The binder covered a surface of short strands and neighbouring loops, dotted with prolines and tyrosines, on an archaeal arrestin-like N-terminal domain-containing protein. It was a 76-residue minibinder that met this surface mainly with its third and fourth helices. All structures and outcomes described here were computed, and none was measured.

Target sequence: MTVDIKAPEKIKRGMVLEGTVIIALEKDVNFSDVIISFDNTITYPNPCTKNFSGWNLVSASQQNLDKGAKLRNAMIPFKFSIPEEAPPSYKGENIESIWQVNVKIDIPWAFDIHAEKYVEVER

Starting binder, the first lead: SLLEKIVKALGKNPNSMKFASEKFKKNLSKLLMRSIEKTDDKKIIEIYIDQLHFNIMWSKDKELIIEIVEFLIEIE

Backbone model:
Amino acid sequence: MTVDIKAPEKIKRGMVLEGTVIIALEKDVNFSDVIISFDNTITYPNPCTKNFSGWNLVSASQQNLDKGAKLRNAMIPFKFSIPEEAPPSYKGENIESIWQVNVKIDIPWAFDIHAEKYVEVER
Amino acid sequence: SLLEKIVKALGKNPNSMKFASEKFKKNLSKLLMRSIEKTDDKKIIEIYIDQLHFNIMWSKDKELIIEIVEFLIEIE
Repeated sequence: MTVDIKAPEKIKRGMVLEGTVIIALEKDVNFSDVIISFDNTITYPNPCTKNFSGWNLVSASQQNLDKGAKLRNAMIPFKFSIPEEAPPSYKGENIESIWQVNVKIDIPWAFDIHAEKYVEVER
Repeated sequence: SLLEKIVKALGKNPNSMKFASEKFKKNLSKLLMRSIEKTDDKKIIEIYIDQLHFNIMWSKDKELIIEIVEFLIEIE
């Protein structure tokens, strides 16, 4: 069983992130939804607990297949416009900014299937 | 300074920014960022960065959060 995400490793702000989700399951699966999103997670030390906290700052999502069909093999294209104002990818002591493409396959009566791919949004 | 005293007082209540207005969080954040650029005292900078983290934690203003994130990246 594989869910593969083909996307550029790096991209500049203001550009369009284009890619493809490739789904290859061993069996037909009933599904209710396939959701592809491009998410920014902001992580920083939590002053209250001195542990890291996370916050999703910028998200875009795309719903890509009608439910009711069996899912086994699919190639789902996606496009996400990256705002000019988007924070760049960064890992530091006082702030982290992480961008990733997320895939969620929502399966009735079972655990959902998830996949992710990190993308570097350049300064 | 007055700002240092205010920030230390705010830090005594971990929920202070939860109930503060968005306008207050914005004005305080801009003042903190300007003040960090003008001071060399590491202990004061750490206190101000902690307050910026509180402001991010409780803010619903995405534009402000982005501004703070960009600032924190810039000063590292």

Trial 1 combined p.His53Tyr + p.Glu70Phe. His53, in helix 3, lay against the target's Tyr44, Pro45, Pro47 and Asn94 and hydrogen-bonded to the backbones of Pro45 and Asn94. Glu70, in helix 4, formed a salt bridge with target Arg13 and touched Pro88. The predicted binding call for the pair was a loss. The new tyrosine kept most of the packing but neither hydrogen bond, while the phenylalanine met target Arg13, Pro87 and Pro88. Lost polar contacts may have been responsible, but the two changes could not be judged separately.

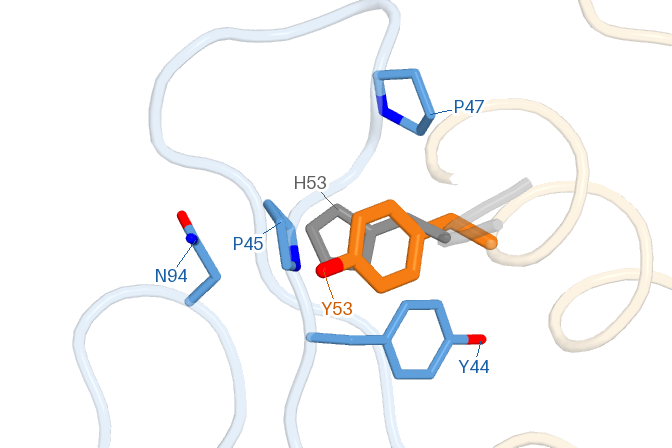
The p.His53Tyr change beside target Tyr44, Pro45, Pro47 and Asn94, with the old side chain in gray, the new one in orange and target residues in blue. In every panel, a dashed line is a polar contact in that particular model; the text goes by what most predictions agree on, which may be fewer bonds.

Trial 2 tested p.Lys62Arg + p.Glu70Phe. Lys62, in helix 4, touched target Leu57 and hydrogen-bonded to its backbone, and Glu70 paired with target Arg13. The modelled complex was likely tighter than with the current lead, and both changes were carried forward. Arg62 found no lasting partner, but Phe70 spread across target Arg13 and the loop from Glu85 to Pro88. Aromatic rings pack well on prolines, which may have repaid the lost salt bridge, although neither change was isolated.

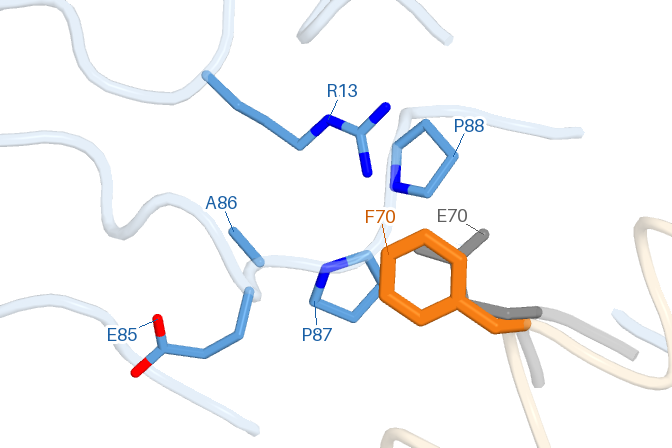
The p.Glu70Phe change with target Arg13, Glu85, Ala86, Pro87 and Pro88.

Trial 3 introduced p.Glu76Leu at the binder's C-terminus. Glu76 rested on target Tyr90, Gly92 and Glu93, hydrogen-bonding to Tyr90 and to the backbones of Glu93 and Asn94. The change was a large predicted loss for binding, and the variant could not be placed reliably on the target. A leucine side chain cannot form hydrogen bonds, so this end of the binder had probably lost its anchor.

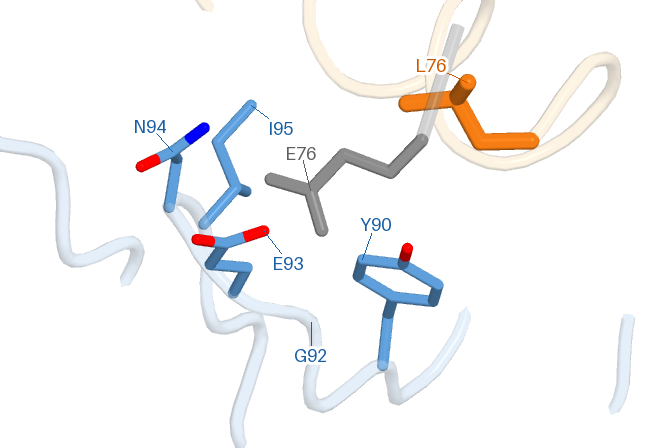
The p.Glu76Leu change with target Tyr90, Gly92, Glu93, Asn94 and Ile95.

Trial 4 made p.Val69Phe in helix 4, where the valine sat among target Ile42, Pro87 and Ile95. The prediction marked the variant as probably a much worse binder. No dependable binding arrangement emerged. The site was hydrophobic but perhaps too shallow for a ring.

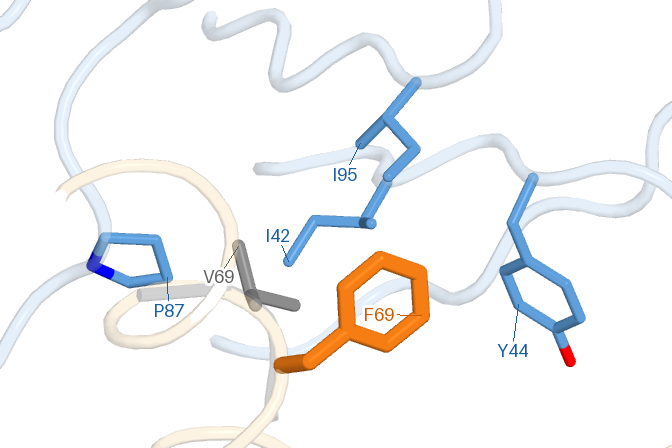
The p.Val69Phe change with target Ile42, Tyr44, Pro87 and Ile95.

Trial 5 joined p.Asp50Glu + p.Ile73Leu. Asp50, in helix 3, touched target Pro47, and Ile73, in helix 4, lay on target Pro88 and Tyr90. Next to the current lead, the variant was predicted to bind far worse. Glu50 still reached Pro47, while Leu73 kept Tyr90 but traded Pro88 for Ile95. The binder's Ile66 and Val69 left target Pro87, and His53 lost its bond to target Pro45. Altered branching at position 73 may have reseated the helices, though Glu50 could have contributed.

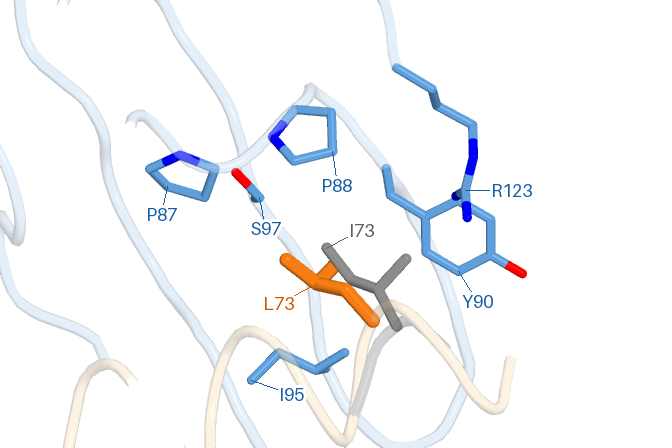
The p.Ile73Leu change with target Pro87, Pro88, Tyr90, Ile95, Ser97 and Arg123.

Trial 6 examined p.Met57Lys + p.Glu76Leu. Met57, in helix 3, lay against target Tyr44 and hydrogen-bonded to it through its own backbone, while Glu76 held the target's Tyr90 loop. The predicted call was sharply reduced binding, and the binder's position was left uncertain. Because p.Glu76Leu had done as much alone, little could be learned about the lysine.

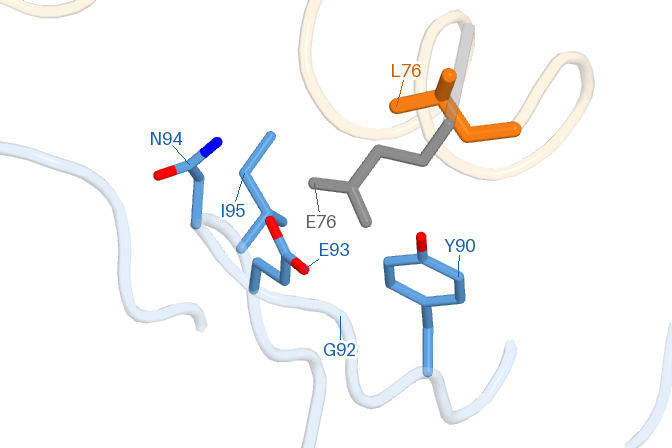
The p.Glu76Leu change of this pair, with target Tyr90, Gly92, Glu93, Asn94 and Ile95.

Trial 7 applied p.Ile73Phe to the isoleucine lying on target Pro88 and Tyr90. The computed binding call was a large loss. No reliable complex was obtained. Together with the leucine variant, this suggested that the site depended on the shape of isoleucine as well as its hydrophobicity.

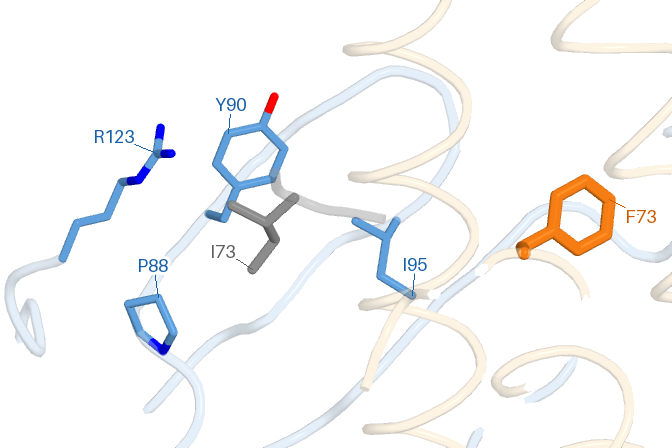
The p.Ile73Phe variant laid onto the earlier design's pose, with target Pro88, Tyr90, Ile95 and Arg123.

In trial 8, p.Met57Ser shortened the side chain that rested on target Tyr44. The predicted complex was likely far looser than with the current lead, and its geometry was unresolved. Serine could in principle supply the same backbone bond, so the cost probably lay in losing a long side chain beside the tyrosine ring.

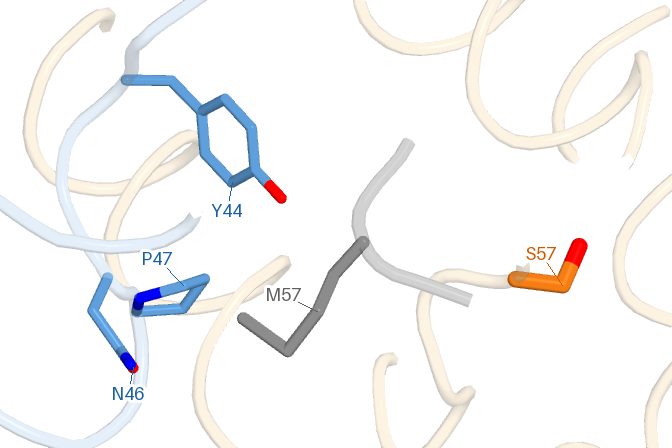
The p.Met57Ser variant laid onto the earlier design's pose, with target Tyr44, Asn46 and Pro47.

Trial 9 took p.His53Tyr alone, replacing the histidine that bridged the target's Pro45 and Asn94 backbones. The change was a large loss for predicted binding. Tyr53 still touched target Tyr44, Pro45 and Pro47, but both hydrogen bonds vanished. The binder's Ile49 also left target Asn94, and Met57 lost its bond to target Tyr44. Histidine's compact ring, with its two nitrogens, apparently linked the loops in a way tyrosine could not.

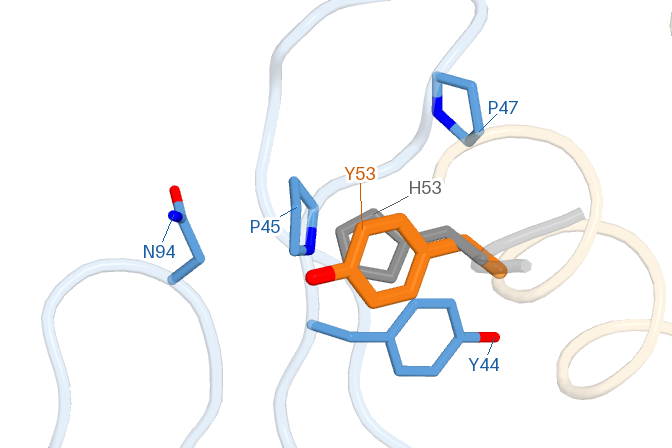
The lone p.His53Tyr change with target Tyr44, Pro45, Pro47 and Asn94.

Trial 10 made p.Ile56Leu in helix 3, where the isoleucine touched target Tyr44. The prediction marked the variant as probably a better binder, and it became the current lead. Leu56 kept the tyrosine contact, and its backbone gained a hydrogen bond to target Asn56. Moving the side-chain branch away from the main chain may have let the helix settle closer.

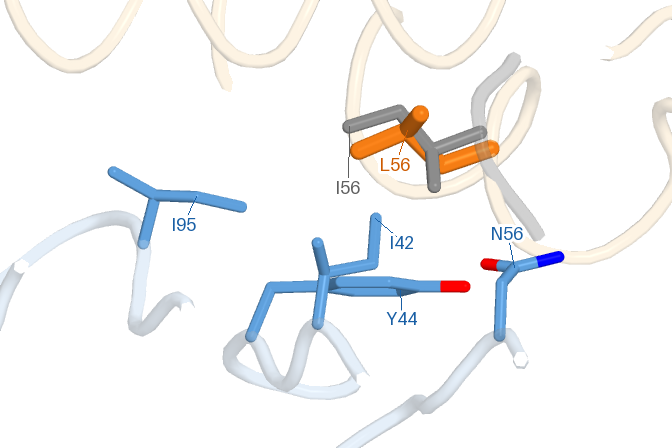
The p.Ile56Leu change with target Ile42, Tyr44, Asn56 and Ile95.

Trial 11 tested p.Arg62Phe. In the current lead, the arginine lay against target Val58. Next to that lead, the variant was expected to bind worse. Phe62 touched target Leu57 instead, and the binder's Met57 came away from target Tyr44 and Asn46. The rigid ring may have shifted the binder where a flexible side chain had not.

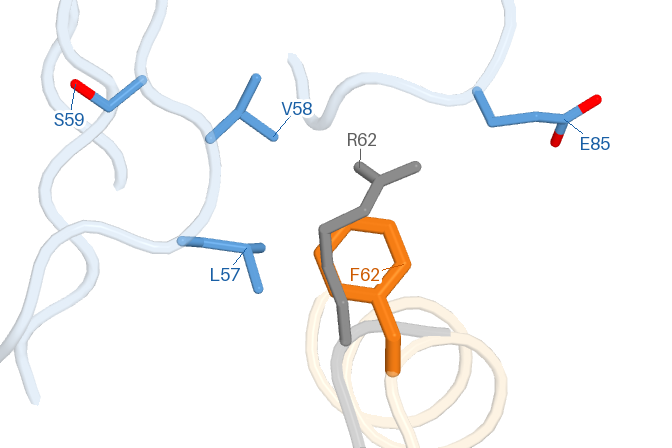
The p.Arg62Phe change with target Leu57, Val58, Ser59 and Glu85.

Trial 12 combined p.Phe70Tyr + p.Glu76Leu. Phe70 covered target Glu85 to Pro88, and Glu76 was bonded to the target's Tyr90 loop. The predicted call was greatly reduced binding. The binder shifted, with Tyr70 hydrogen-bonding to the backbone of target Glu85 but leaving Pro88, and Leu76 only grazing target Tyr90. A new salt bridge joined binder Glu74 to target Arg13, while His53 lost its bond to target Pro45. Removing Glu76 probably sufficed to explain the result, leaving the tyrosine's own effect unknown.

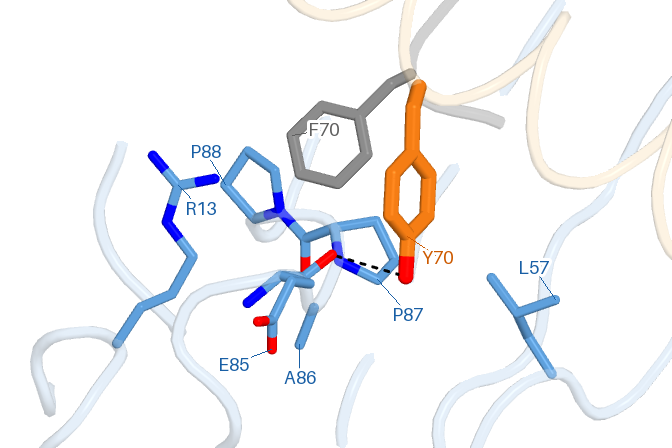
The p.Phe70Tyr change with target Arg13, Leu57, Glu85, Ala86, Pro87 and Pro88.

In trial 13, p.Phe70Ala removed the ring lying across target Glu85 to Pro88. The modelled binding call was a loss. Ala70 had no persistent contact with the target, although binder Ile66 now reached target Glu85. This single change supported the inference that the ring's packing was useful in itself.

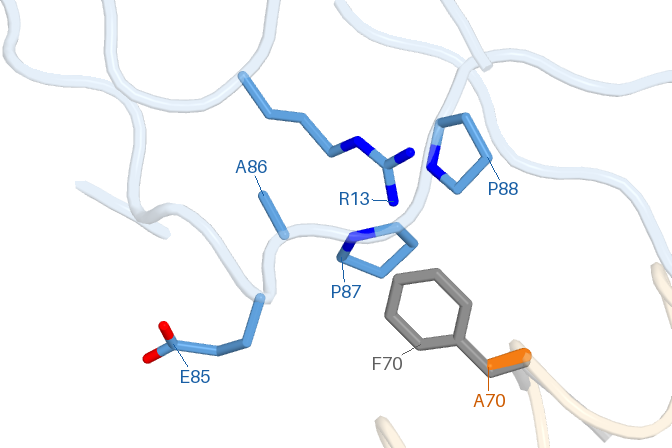
The p.Phe70Ala change with target Arg13, Glu85, Ala86, Pro87 and Pro88.

Trial 14 placed p.Glu76Met at the residue bonded to target Tyr90, Glu93 and Asn94. The computed complex was likely much looser than with the current lead, and no trustworthy placement was found. Methionine offered length and flexibility, so the missing carboxylate seemed the likelier cause.

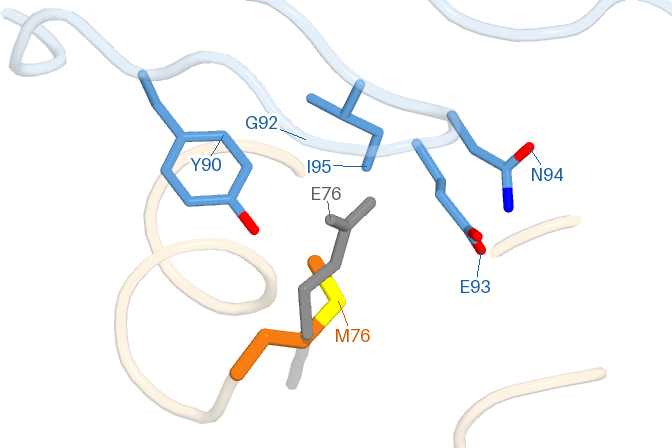
The p.Glu76Met change with target Tyr90, Gly92, Glu93, Asn94 and Ile95.

Trial 15 paired p.Arg62Leu + p.Ile73Val. Arg62 touched target Val58, and Ile73 lay on target Pro88 and Tyr90. The pair was a large predicted loss for binding and gave no well-defined complex. Valine may have underfilled the site, consistent with a need for isoleucine's shape, but Leu62 could also have been responsible.

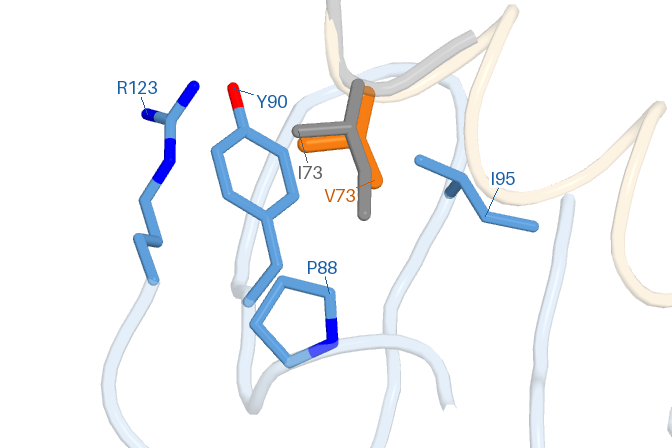
The p.Ile73Val change, its variant laid onto the earlier design's pose, with target Pro88, Tyr90, Ile95 and Arg123.

Trial 16 introduced p.Met57Glu + p.Ser59Asp. Met57 lay on target Tyr44 and Asn46, while the binder's Ser59, in a loop, only brushed target Asn56. The prediction marked the variant as probably a worse binder. Glu57 kept the backbone bond to Tyr44 and added hydrogen bonds to target Tyr44 and Ser53. Asp59 held no regular contact, and Phe70 left target Glu85. The new bonds may not have repaid the loss of methionine's packing, although the aspartate's share was unknown.

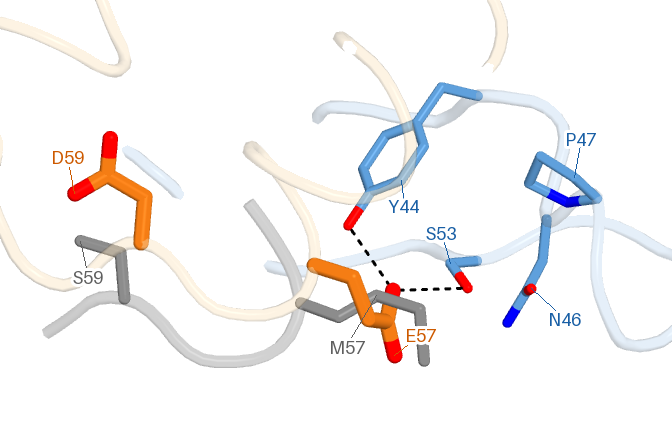
The p.Met57Glu + p.Ser59Asp changes with target Tyr44, Asn46, Pro47 and Ser53.

Trial 17 reversed a charge with p.Glu76Lys, at the glutamate bonded to the target's Tyr90 loop. Next to the current lead, the variant was predicted to bind worse. Lys76 made no sustained contact, and binder Met57 lost target Asn46. Like leucine and methionine, lysine could not accept the hydrogen bonds that glutamate probably did. The contacts did not explain its milder penalty.

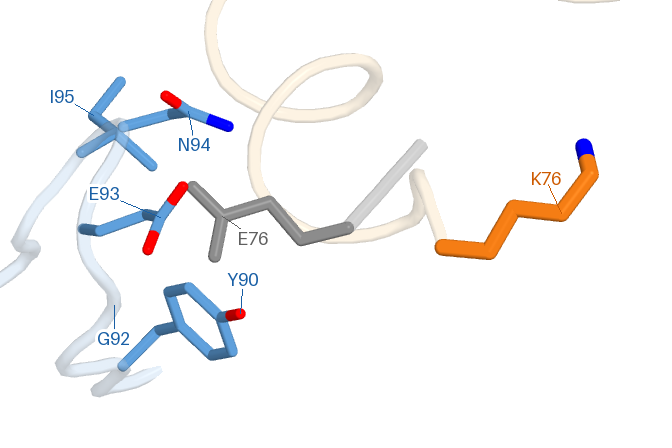
The p.Glu76Lys change with target Tyr90, Gly92, Glu93, Asn94 and Ile95.

Trial 18 made p.Pro14Phe in a binder loop, where the proline touched target Cys48. The predicted call was essentially no effect on binding, and the current lead was retained. Phe14 touched the same cysteine, while binder Met57 lost its packing on target Tyr44. The larger side chain found no new partner, which may explain why it brought no advantage.

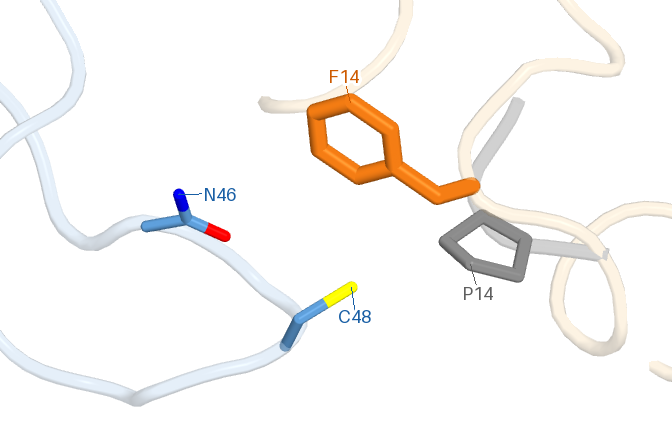
The p.Pro14Phe change with target Asn46 and Cys48.

The best design overall was the lead from trial 10, carrying p.Ile56Leu + p.Lys62Arg + p.Glu70Phe. It was predicted to bind far better than the starting binder, with a confidently modelled interface.

Final sequence: SLLEKIVKALGKNPNSMKFASEKFKKNLSKLLMRSIEKTDDKKIIEIYIDQLHFNLMWSKDRELIIEIVFFLIEIE

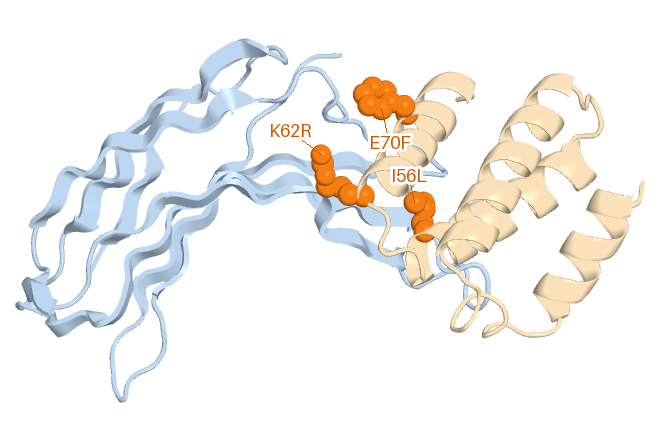
The whole final complex, with the target in pale blue, the binder in pale orange and side chains that differ from the start as orange spheres.

For this target, the predictions favored polar anchors flanking closely fitted hydrophobic packing. The anchors were binder His53, bridging the target's Pro45 and Asn94 backbones, and binder Glu76, holding the loop from Tyr90 to Asn94. Around target Tyr44, they favored leucine at binder position 56 and the long, nonpolar methionine at 57. Along helix 4, they favored a small valine at 69 against target Ile42, Pro87 and Ile95, a phenylalanine at 70 over target Glu85 to Pro88, and isoleucine at 73 on target Pro88 and Tyr90. Arginine was preferred to phenylalanine at 62, while position 14 accepted either proline or phenylalanine. The changes to avoid, by these predictions, were removing either anchor's hydrogen-bonding groups, crowding positions 69 or 73 with a ring, and cutting back the side chains at 57 or 70.